Client: The target is an iron chaperone from the Terrabacteria group, possibly a single domain of it: MAFYSEFLDQLDNQEHRMVLEKVLDWVSETYPQLGGKIAWKQPMFTDHGTFIIGFSVAKNNFAFTPESVTISKFETQIEKTGYTHTPNIVRVPFDAKIDYELIGKMIEFNIEDKKDYSNFFRK

The starting nanobody, numbered sequentially, is: EVKLVESGGGLVQPGGSLRLSCAASGSISDFFIIGWYRQTPGKQRDLVADIYFDGSLNYGDSVKGRFTISRDNTKNTVYLQMNSLKPEDTAVYYCYGVDSGLTDYWGQGTQVTVSS

The two are predicted to dock like this:
Amino acid sequence: MAFYSEFLDQLDNQEHRMVLEKVLDWVSETYPQLGGKIAWKQPMFTDHGTFIIGFSVAKNNFAFTPESVTISKFETQIEKTGYTHTPNIVRVPFDAKIDYELIGKMIEFNIEDKKDYSNFFRK
Amino acid sequence: EVKLVESGGGLVQPGGSLRLSCAASGSISDFFIIGWYRQTPGKQRDLVADIYFDGSLNYGDSVKGRFTISRDNTKNTVYLQMNSLKPEDTAVYYCYGVDSGLTDYWGQGTQVTVSS
């Protein structure tokens, strides 16, 4: 049973649940080295005890945070997708095309950048 | 819906101090991140300081050692103590929070002007 199954079960909209399940499954399958846990009501993927990416859901979008450094690094690429972003959040409308390549690049950047990191979040 | 309201901005001389407050209409213990950004005209908002849900603190490089962020969960308030203020600190200061659902909230902003 995936660590995020109870999080997904809380979603009322089954179409939105399907979209987000595909994204979370894709992350798990593509990066099997990542750990997972629910913290602060979010499914979080971790590596060596450090935070890599967290997900959440709202009415019309899902959101993820890869930490602010990573959003800043990929800002131009995020803008090309048409997703909205703030300093810490990327919002993906449920009806948008999911840019798995971009999400993957953010995850890969965090894995490499934090490979020797010992704290959960960047300081 | 959560609302963030800043107070404590104003005009101060170089070397002076100000304390900003950010009052939340909901519990700040529900925030994944809460803190302060600042913006000068024509520029992006820059991190001043924030607090993560695990108590981790971040400061922008230009304010380290001079500014201190803290929070009081019983008052649902986040504070920014600003000491040794410089003209370069002149900006609109925004309270910013991210709740457990990854929804962000911005306050209306409060002007801080450091001038002789």
């Amino acid at each position: 049973m995936a660590f995020y199954s109870e999080f997904l079960d809380q979603l009322d909209n089954q179409e939105h649940r399907m979209v987000l399940e595909k994204v979370l499954d894709w992350v798990s399958e593509t990066y099997p080295q990542l750990g997972g846990k629910i913290a602060w009501k979010q499914p979080m993927f971790t590596d060596h005890g450090t935070f890599i990416i967290g997900f959440s859901v709202a009415k019309n979008n899902f959101a993820f945070t890869p930490e602010s450094v990573t959003i800043s690094k990929f800002e131009t690429q995020i803008e090309k997708t048409g997703y909205t972003h703030t300093p810490n959040i990327v919002r993906v409308p449920f009806d948008a095309k999911i840019d798995y390549e971009l999400i993957g690049k953010m995850i890969e950047f965090n894995i490499e950048d934090k490979k020797d990191y010992s704290n959960f979040f960047r300081k | 819906e959560v609302k963030l309201v800043e107070s404590g901005g104003g005009l101060v001389q170089p070397g002076g101090s100000l304390r900003l407050s950010c009052a939340a209409s909901g519990s700040i213990s529900d925030f994944f991140i809460i803190g302060w950004y600042r913006q000068t005209p024509g520029k992006q908002r820059d991190l001043v300081a924030d607090i993560y849900f695990d108590g981790s603190l971040n400061y922008g490089d230009s304010v380290k050692g001079r500014f201190t962020i803290s929070r009081d969960n019983t008052k649902n308030t986040v504070y920014l103590q600003m000491n040794s203020l410089k003209p370069e600190d002149t900006a609109v200061y925004y309270c910013y929070g991210v709740d457990s659902g990854l929804t962000d909230y911005w306050g209306q902003g409060t002007q801080v002007t450091v001038s002789s």

Consultant: Every structure and binding effect here is a computed prediction, with no experimental measurement behind it.

Client: Before I order the binder with Phe32 to Arg and Phe53 to Tyr, do they hurt binding?

Consultant: Yes, predicted binding suffers. Both phenylalanines, in CDR1 and CDR2, rest against the target's Trp40, Met44 and Phe121. Their replacements keep only Phe121, suggesting that this greasy patch disfavors added polarity.

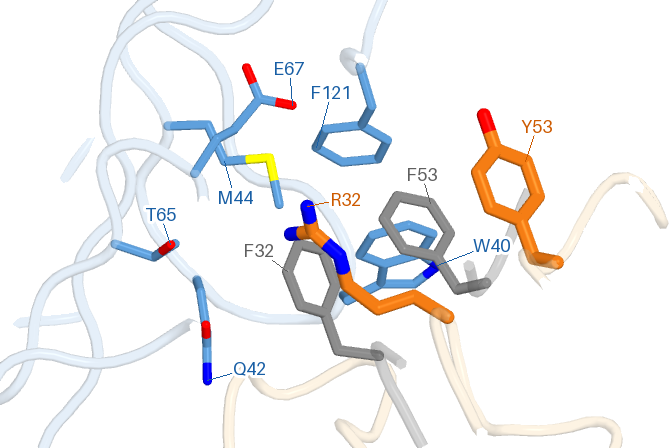
Phe32 to Arg and Phe53 to Tyr near target Trp40, Met44 and Phe121, with old side chains gray, new ones orange and target residues blue. Throughout, dashed lines are the polar contacts of just the one model drawn; the text counts only contacts that most of the models share.

Client: Sort Asp54 to Gln with Gly101 to Tyr: stronger binder, weaker binder, or no change?

Consultant: A weaker binder, as modelled. In CDR3, Tyr101 keeps the backbone hydrogen bond to target Ser56 and adds one to target Lys41. In CDR2, however, Gln54 loses the aspartate's contact with target Phe121, which may outweigh that gain.

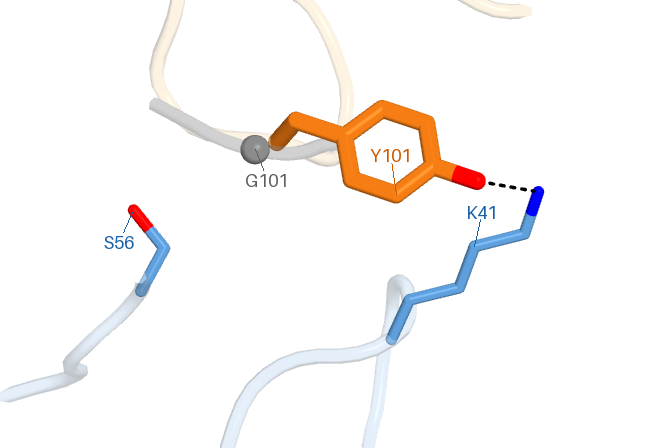
Gly101 to Tyr beside target Lys41 and Ser56.

Client: Tell me whether Asp54 to Pro with Tyr96 to Thr affects binding.

Consultant: It seems to: predicted binding weakens sharply, and no reliable pose emerges. In CDR3, Tyr96 hydrogen-bonds to target Thr86 and leans on target Pro87. Threonine may be too short for that, and proline could distort CDR2.

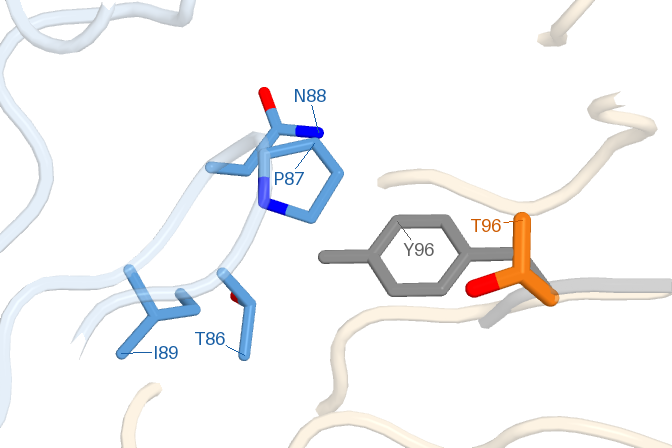
Tyr96 to Thr, overlaid on the earlier design's pose, near target Thr86 and Pro87.

Client: Give a verdict on Ser100 to Trp: tighter, looser, or the same?

Consultant: Looser, by prediction, with an uncertain placement. This small CDR3 serine sits against target Trp40, where a bulky indole may not fit.

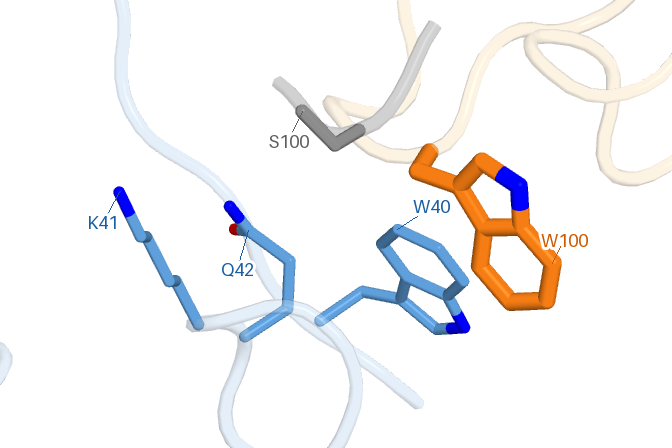
Ser100 to Trp near target Trp40, Lys41 and Gln42.

Client: Before I order Tyr52 to Glu with Leu102 to Val, do they hurt?

Consultant: Yes, computed binding suffers badly, with no dependable pose. Tyr52 in CDR2 touches target Phe121, while Leu102 in CDR3 nestles among target Gln42, Phe55, Ser56, Ala63, Phe64, Thr65 and Ile89. Valine may underfill that site, though the glutamate could also be responsible.

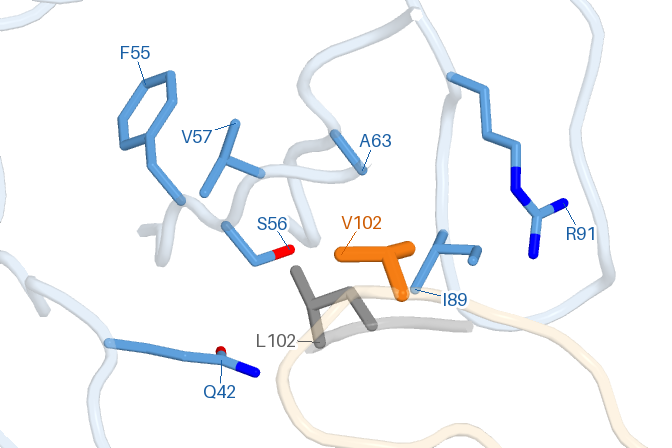
Leu102 to Val near target Phe55, Ala63 and Ile89.

Client: Which bin for Asp54 to Glu with Leu102 to Arg: stronger, weaker, or unchanged?

Consultant: Much weaker, the prediction says, and the binder finds no clear position. Arginine brings charge into the leucine's largely nonpolar site, which is probably costly, but the longer acid beside target Phe121 may contribute.

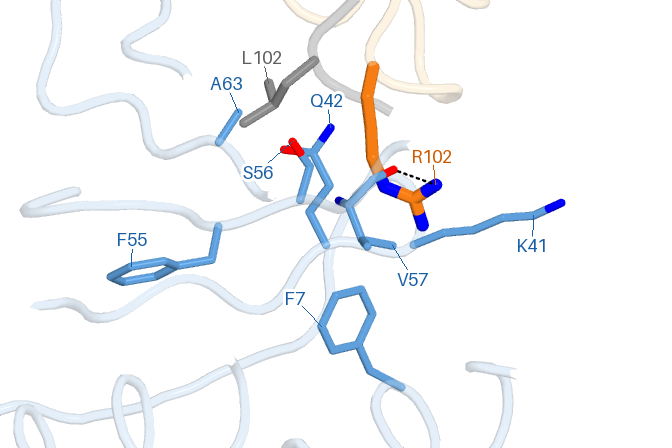
Leu102 to Arg near target Gln42, Phe55 and Ala63.

Client: Does Asp54 to Gly with Asp104 to Glu affect binding?

Consultant: Apparently so: modelled binding weakens greatly, leaving the pose unresolved. Asp104 in CDR3 hydrogen-bonds to target Thr86 and forms a salt bridge with target Arg91. Glutamate keeps the charge but may overshoot, while glycine removes the side chain touching target Phe121.

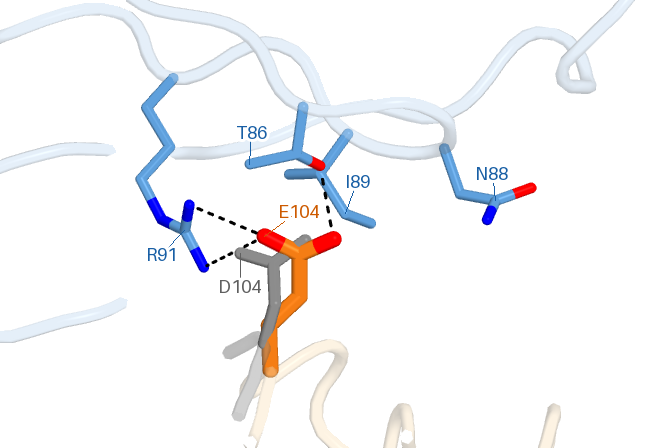
Asp104 to Glu near target Thr86 and Arg91.

Client: Your verdict on Phe32 to Met with Asp104 to Gly?

Consultant: Far looser, as computed, with no trustworthy pose. Glycine cannot make the salt bridge to target Arg91, and flexible methionine replaces a flat ring against target Trp40, Met44 and Phe121. Either could matter.

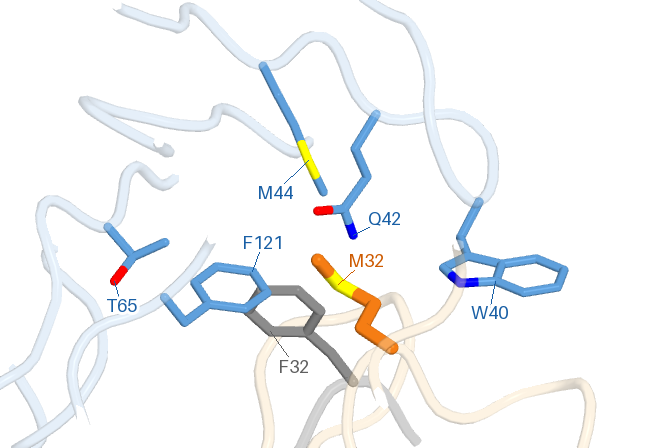
Phe32 to Met near target Trp40, Met44 and Phe121.

Client: Before I order Asp30 to Asn with Gly101 to Phe, is there any harm?

Consultant: No, the predicted effect is essentially neutral, so the starting design remains the running best. In CDR1, Asp30's backbone hydrogen bond to target Trp40 gives way to a faint touch. Phe101 keeps the bond to target Ser56, which uses the backbone and evidently tolerates a ring.

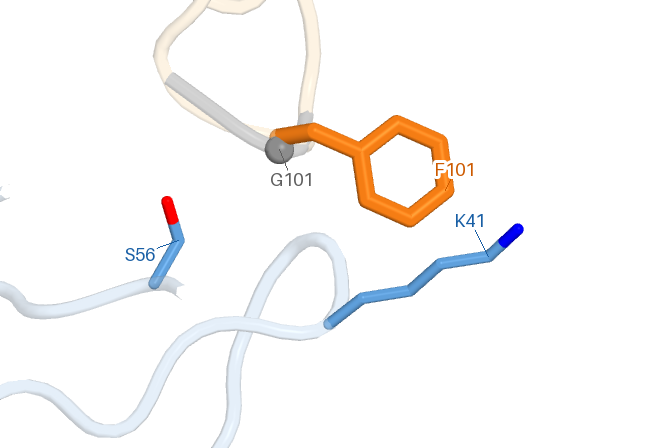
Gly101 to Phe beside target Lys41 and Ser56.

Client: Sort Tyr52 to Leu with Ser100 to Val: stronger, weaker, or unchanged?

Consultant: Weaker in the prediction, without a settled pose. The original residues touch target Phe121 and Trp40, respectively. Branched valine may crowd the serine's spot, but its effect cannot be separated from the leucine's.

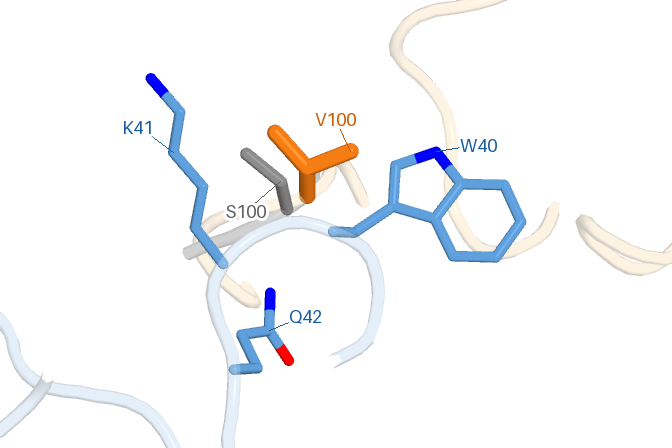
Ser100 to Val near target Trp40, Lys41 and Gln42.

Client: Tell me whether Asp54 to Leu alone affects binding.

Consultant: It seems to: expected binding drops steeply, and the pose becomes unreliable. Leucine might look a natural partner for target Phe121, yet every variant replacing Asp54 so far fares worse. Perhaps aspartate helps shape CDR2; the contacts alone don't explain it.

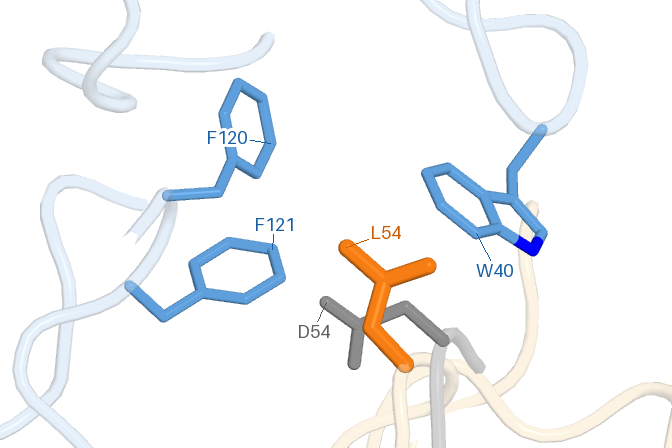
Asp54 to Leu near target Trp40, Phe120 and Phe121.

Client: Tyr52 to Leu with Phe53 to Met: tighter, looser, or the same?

Consultant: Much looser, by prediction, with no convincing placement. Two rings that meet target Phe121 go at once, and Phe53 also covers target Trp40 and Met44. Hydrophobicity alone appears insufficient here.

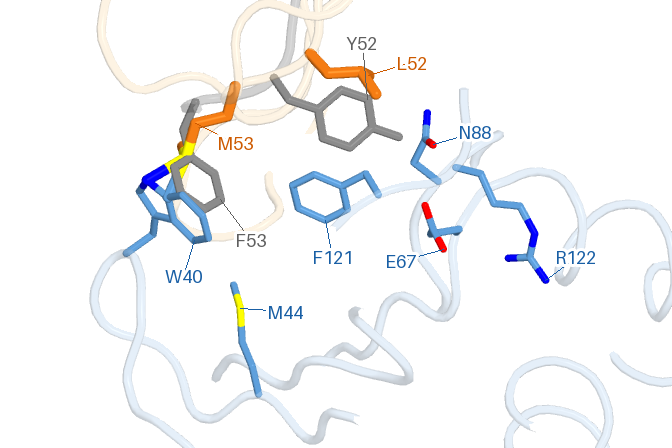
Tyr52 to Leu and Phe53 to Met near target Trp40, Met44 and Phe121.

Client: Before I order Tyr52 to Lys with Leu102 to Tyr, do they hurt binding?

Consultant: No, they actually help predicted binding, and this variant becomes the running best. Lys52 still touches target Phe121. Tyr102 keeps all the leucine's partners, reaches target Gly54 and adds a backbone hydrogen bond to target Arg91. Binder Tyr37, in the framework, gains a hydrogen bond to target Asn88, while binder Tyr96 loses its bond to target Thr86. Fuller packing at 102 is a plausible cause, though neither replacement is isolated.

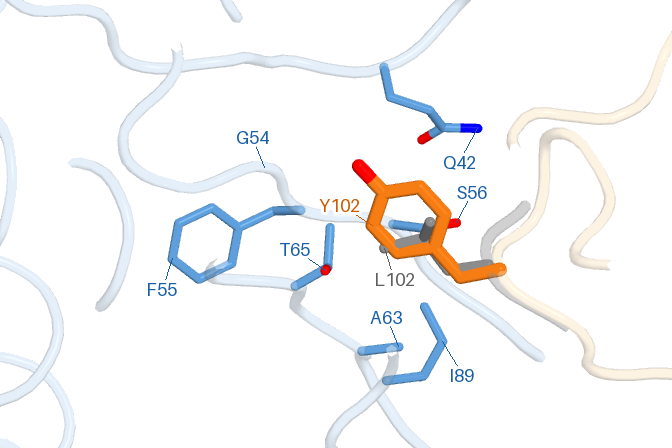
Leu102 to Tyr among target Gly54, Phe55, Ala63 and Ile89.

Client: Which bin for Tyr96 to Arg?

Consultant: A far weaker binder, as modelled, lacking a credible pose. In the running best, Tyr96 lies against target Pro87 and hydrogen-bonds to target Asn88. Arginine can donate hydrogen bonds, but probably cannot reproduce the ring's fit against proline.

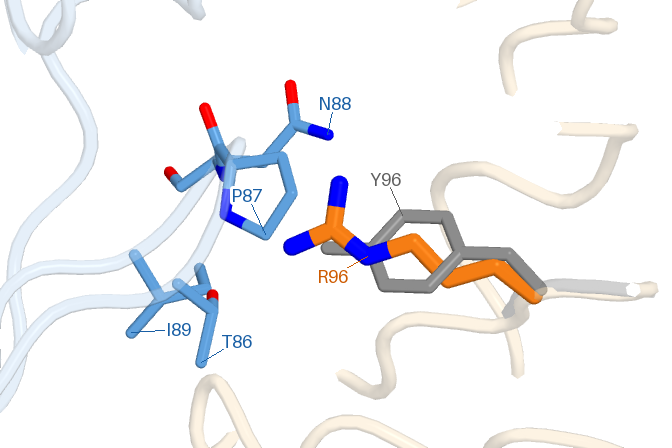
Tyr96 to Arg, overlaid on the earlier design's pose, near target Pro87 and Asn88.

Client: Does Tyr96 to Phe with Asp104 to Glu affect binding?

Consultant: It appears to: computed binding weakens. Without the hydroxyl, Phe96 only grazes target Asn88 and no longer rests on target Pro87. Glu104 still bonds to target Thr86 but loses target Ile89 and the salt bridge to target Arg91. Both positions seem to need precise geometry.

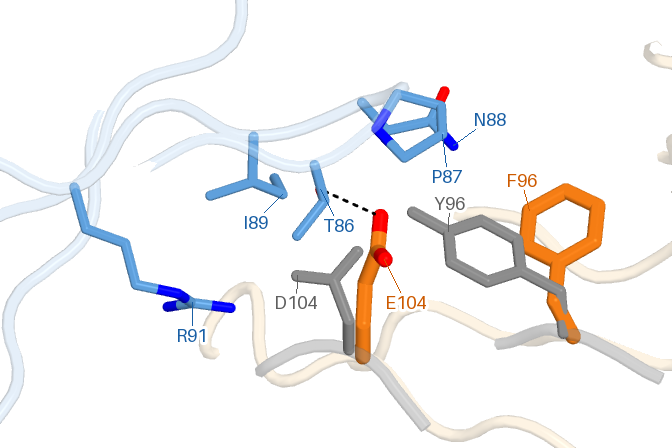
Tyr96 to Phe and Asp104 to Glu near target Thr86, Asn88 and Arg91.

Client: Give a verdict on Val98 to Ser with Tyr102 to Thr.

Consultant: Far looser, in the prediction. In CDR3, Ser98 loses the valine's contact with target Ile89. Thr102 keeps the backbone bond to target Arg91 but shifts toward target Val57 and Ala58, abandoning most of the tyrosine's partners. Small polar residues probably leave this surface poorly covered.

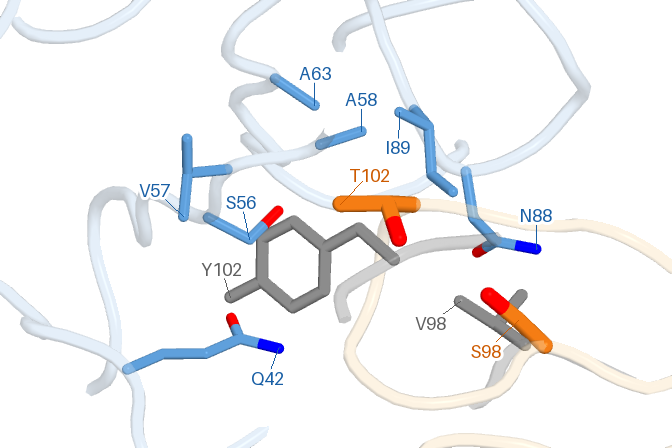
Val98 to Ser and Tyr102 to Thr near target Val57, Ala58 and Ile89.

Client: Before I order Asn58 to Glu, does it hurt?

Consultant: No, predicted binding improves, making this the running best. This CDR2 position keeps its contact with target Lys123 and now reaches target Arg122. No salt bridge appears, but attraction to that positive tail may outweigh the like charge of nearby target Glu67.

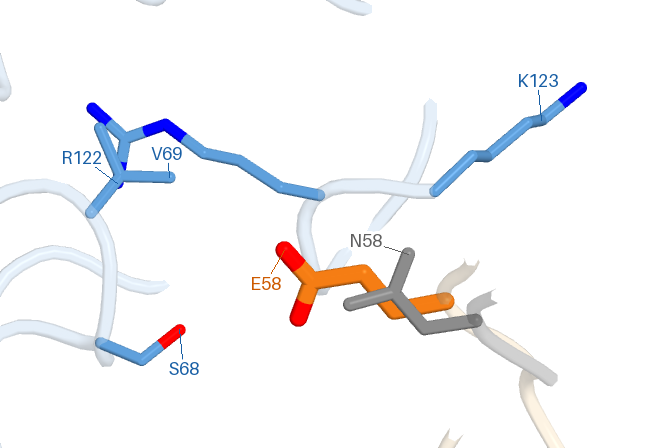
Asn58 to Glu near target Arg122 and Lys123.

Client: Sort Phe53 to Ile with the binder's Ser56 to Thr: stronger, weaker, or unchanged?

Consultant: Much stronger, as computed, so both replacements are kept. In CDR2, Thr56 rests against target Lys123, whereas serine only brushed target Phe121. Ile53 retains target Trp40 but gives up Ala39, Met44 and Phe121. Binder Asp54 gains contact with target Trp40 as binder Asp30 and Phe32 lose it, and binder Glu58 leaves target Arg122. The loops may sit more comfortably, but the contacts don't explain so large a gain or show which replacement provides it.

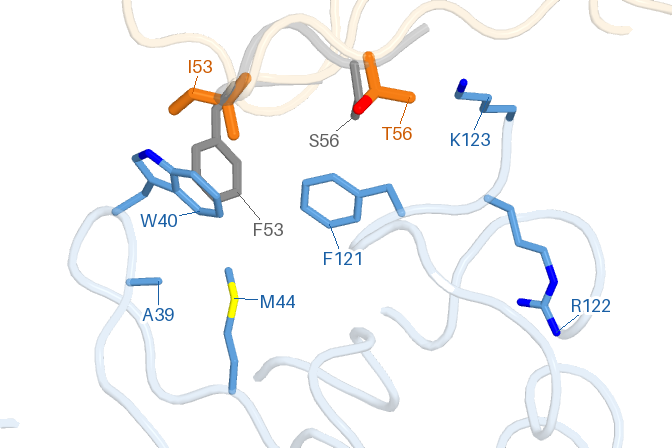
Phe53 to Ile and Ser56 to Thr near target Trp40, Phe121 and Lys123.

Client: Which design is best overall?

Consultant: That last variant, carrying Lys52, Ile53, Thr56, Glu58 and Tyr102. It is predicted to bind far better than the start, with a confidently modelled interface: EVKLVESGGGLVQPGGSLRLSCAASGSISDFFIIGWYRQTPGKQRDLVADIKIDGTLEYGDSVKGRFTISRDNTKNTVYLQMNSLKPEDTAVYYCYGVDSGYTDYWGQGTQVTVSS

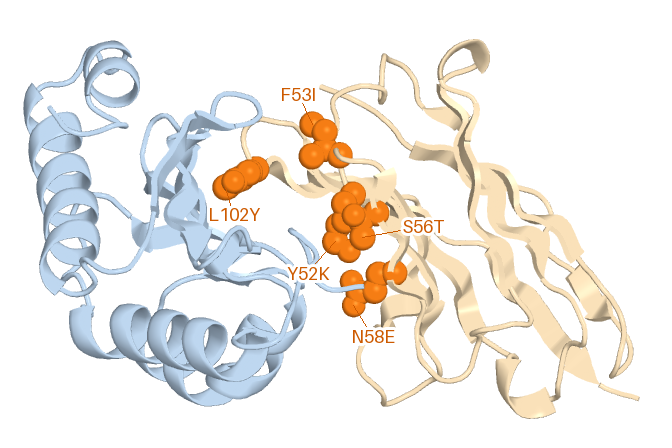
The final complex, with the target pale blue, the binder pale orange and side chains differing from the start as orange spheres.

Client: What does this target want from a binder?

Consultant: The predictions favor a large, uncharged residue at binder position 102, best of all tyrosine, against the target strands bearing Phe55, Ala63 and Ile89. Around it, they favor binder Asp104 for target Thr86 and Arg91, binder Tyr96 and Tyr37 for target Pro87 and Asn88, and nonpolar binder Val98 for target Ile89.

Around target Trp40 and Phe121, they favor keeping binder Phe32 and Asp54, with Lys52 and Ile53 alongside. Binder Thr56 and acidic Glu58 suit target Lys123. Binder position 101 bonds through its backbone and appears more forgiving.

They argue against small or positively charged residues at 102, enlarging Ser100, and replacing Asp54, Tyr96 or Asp104, even with close chemical relatives. Much of that evidence comes from paired replacements, so it is firmest for positions 54, 58, 96 and 100, each of which is also changed alone.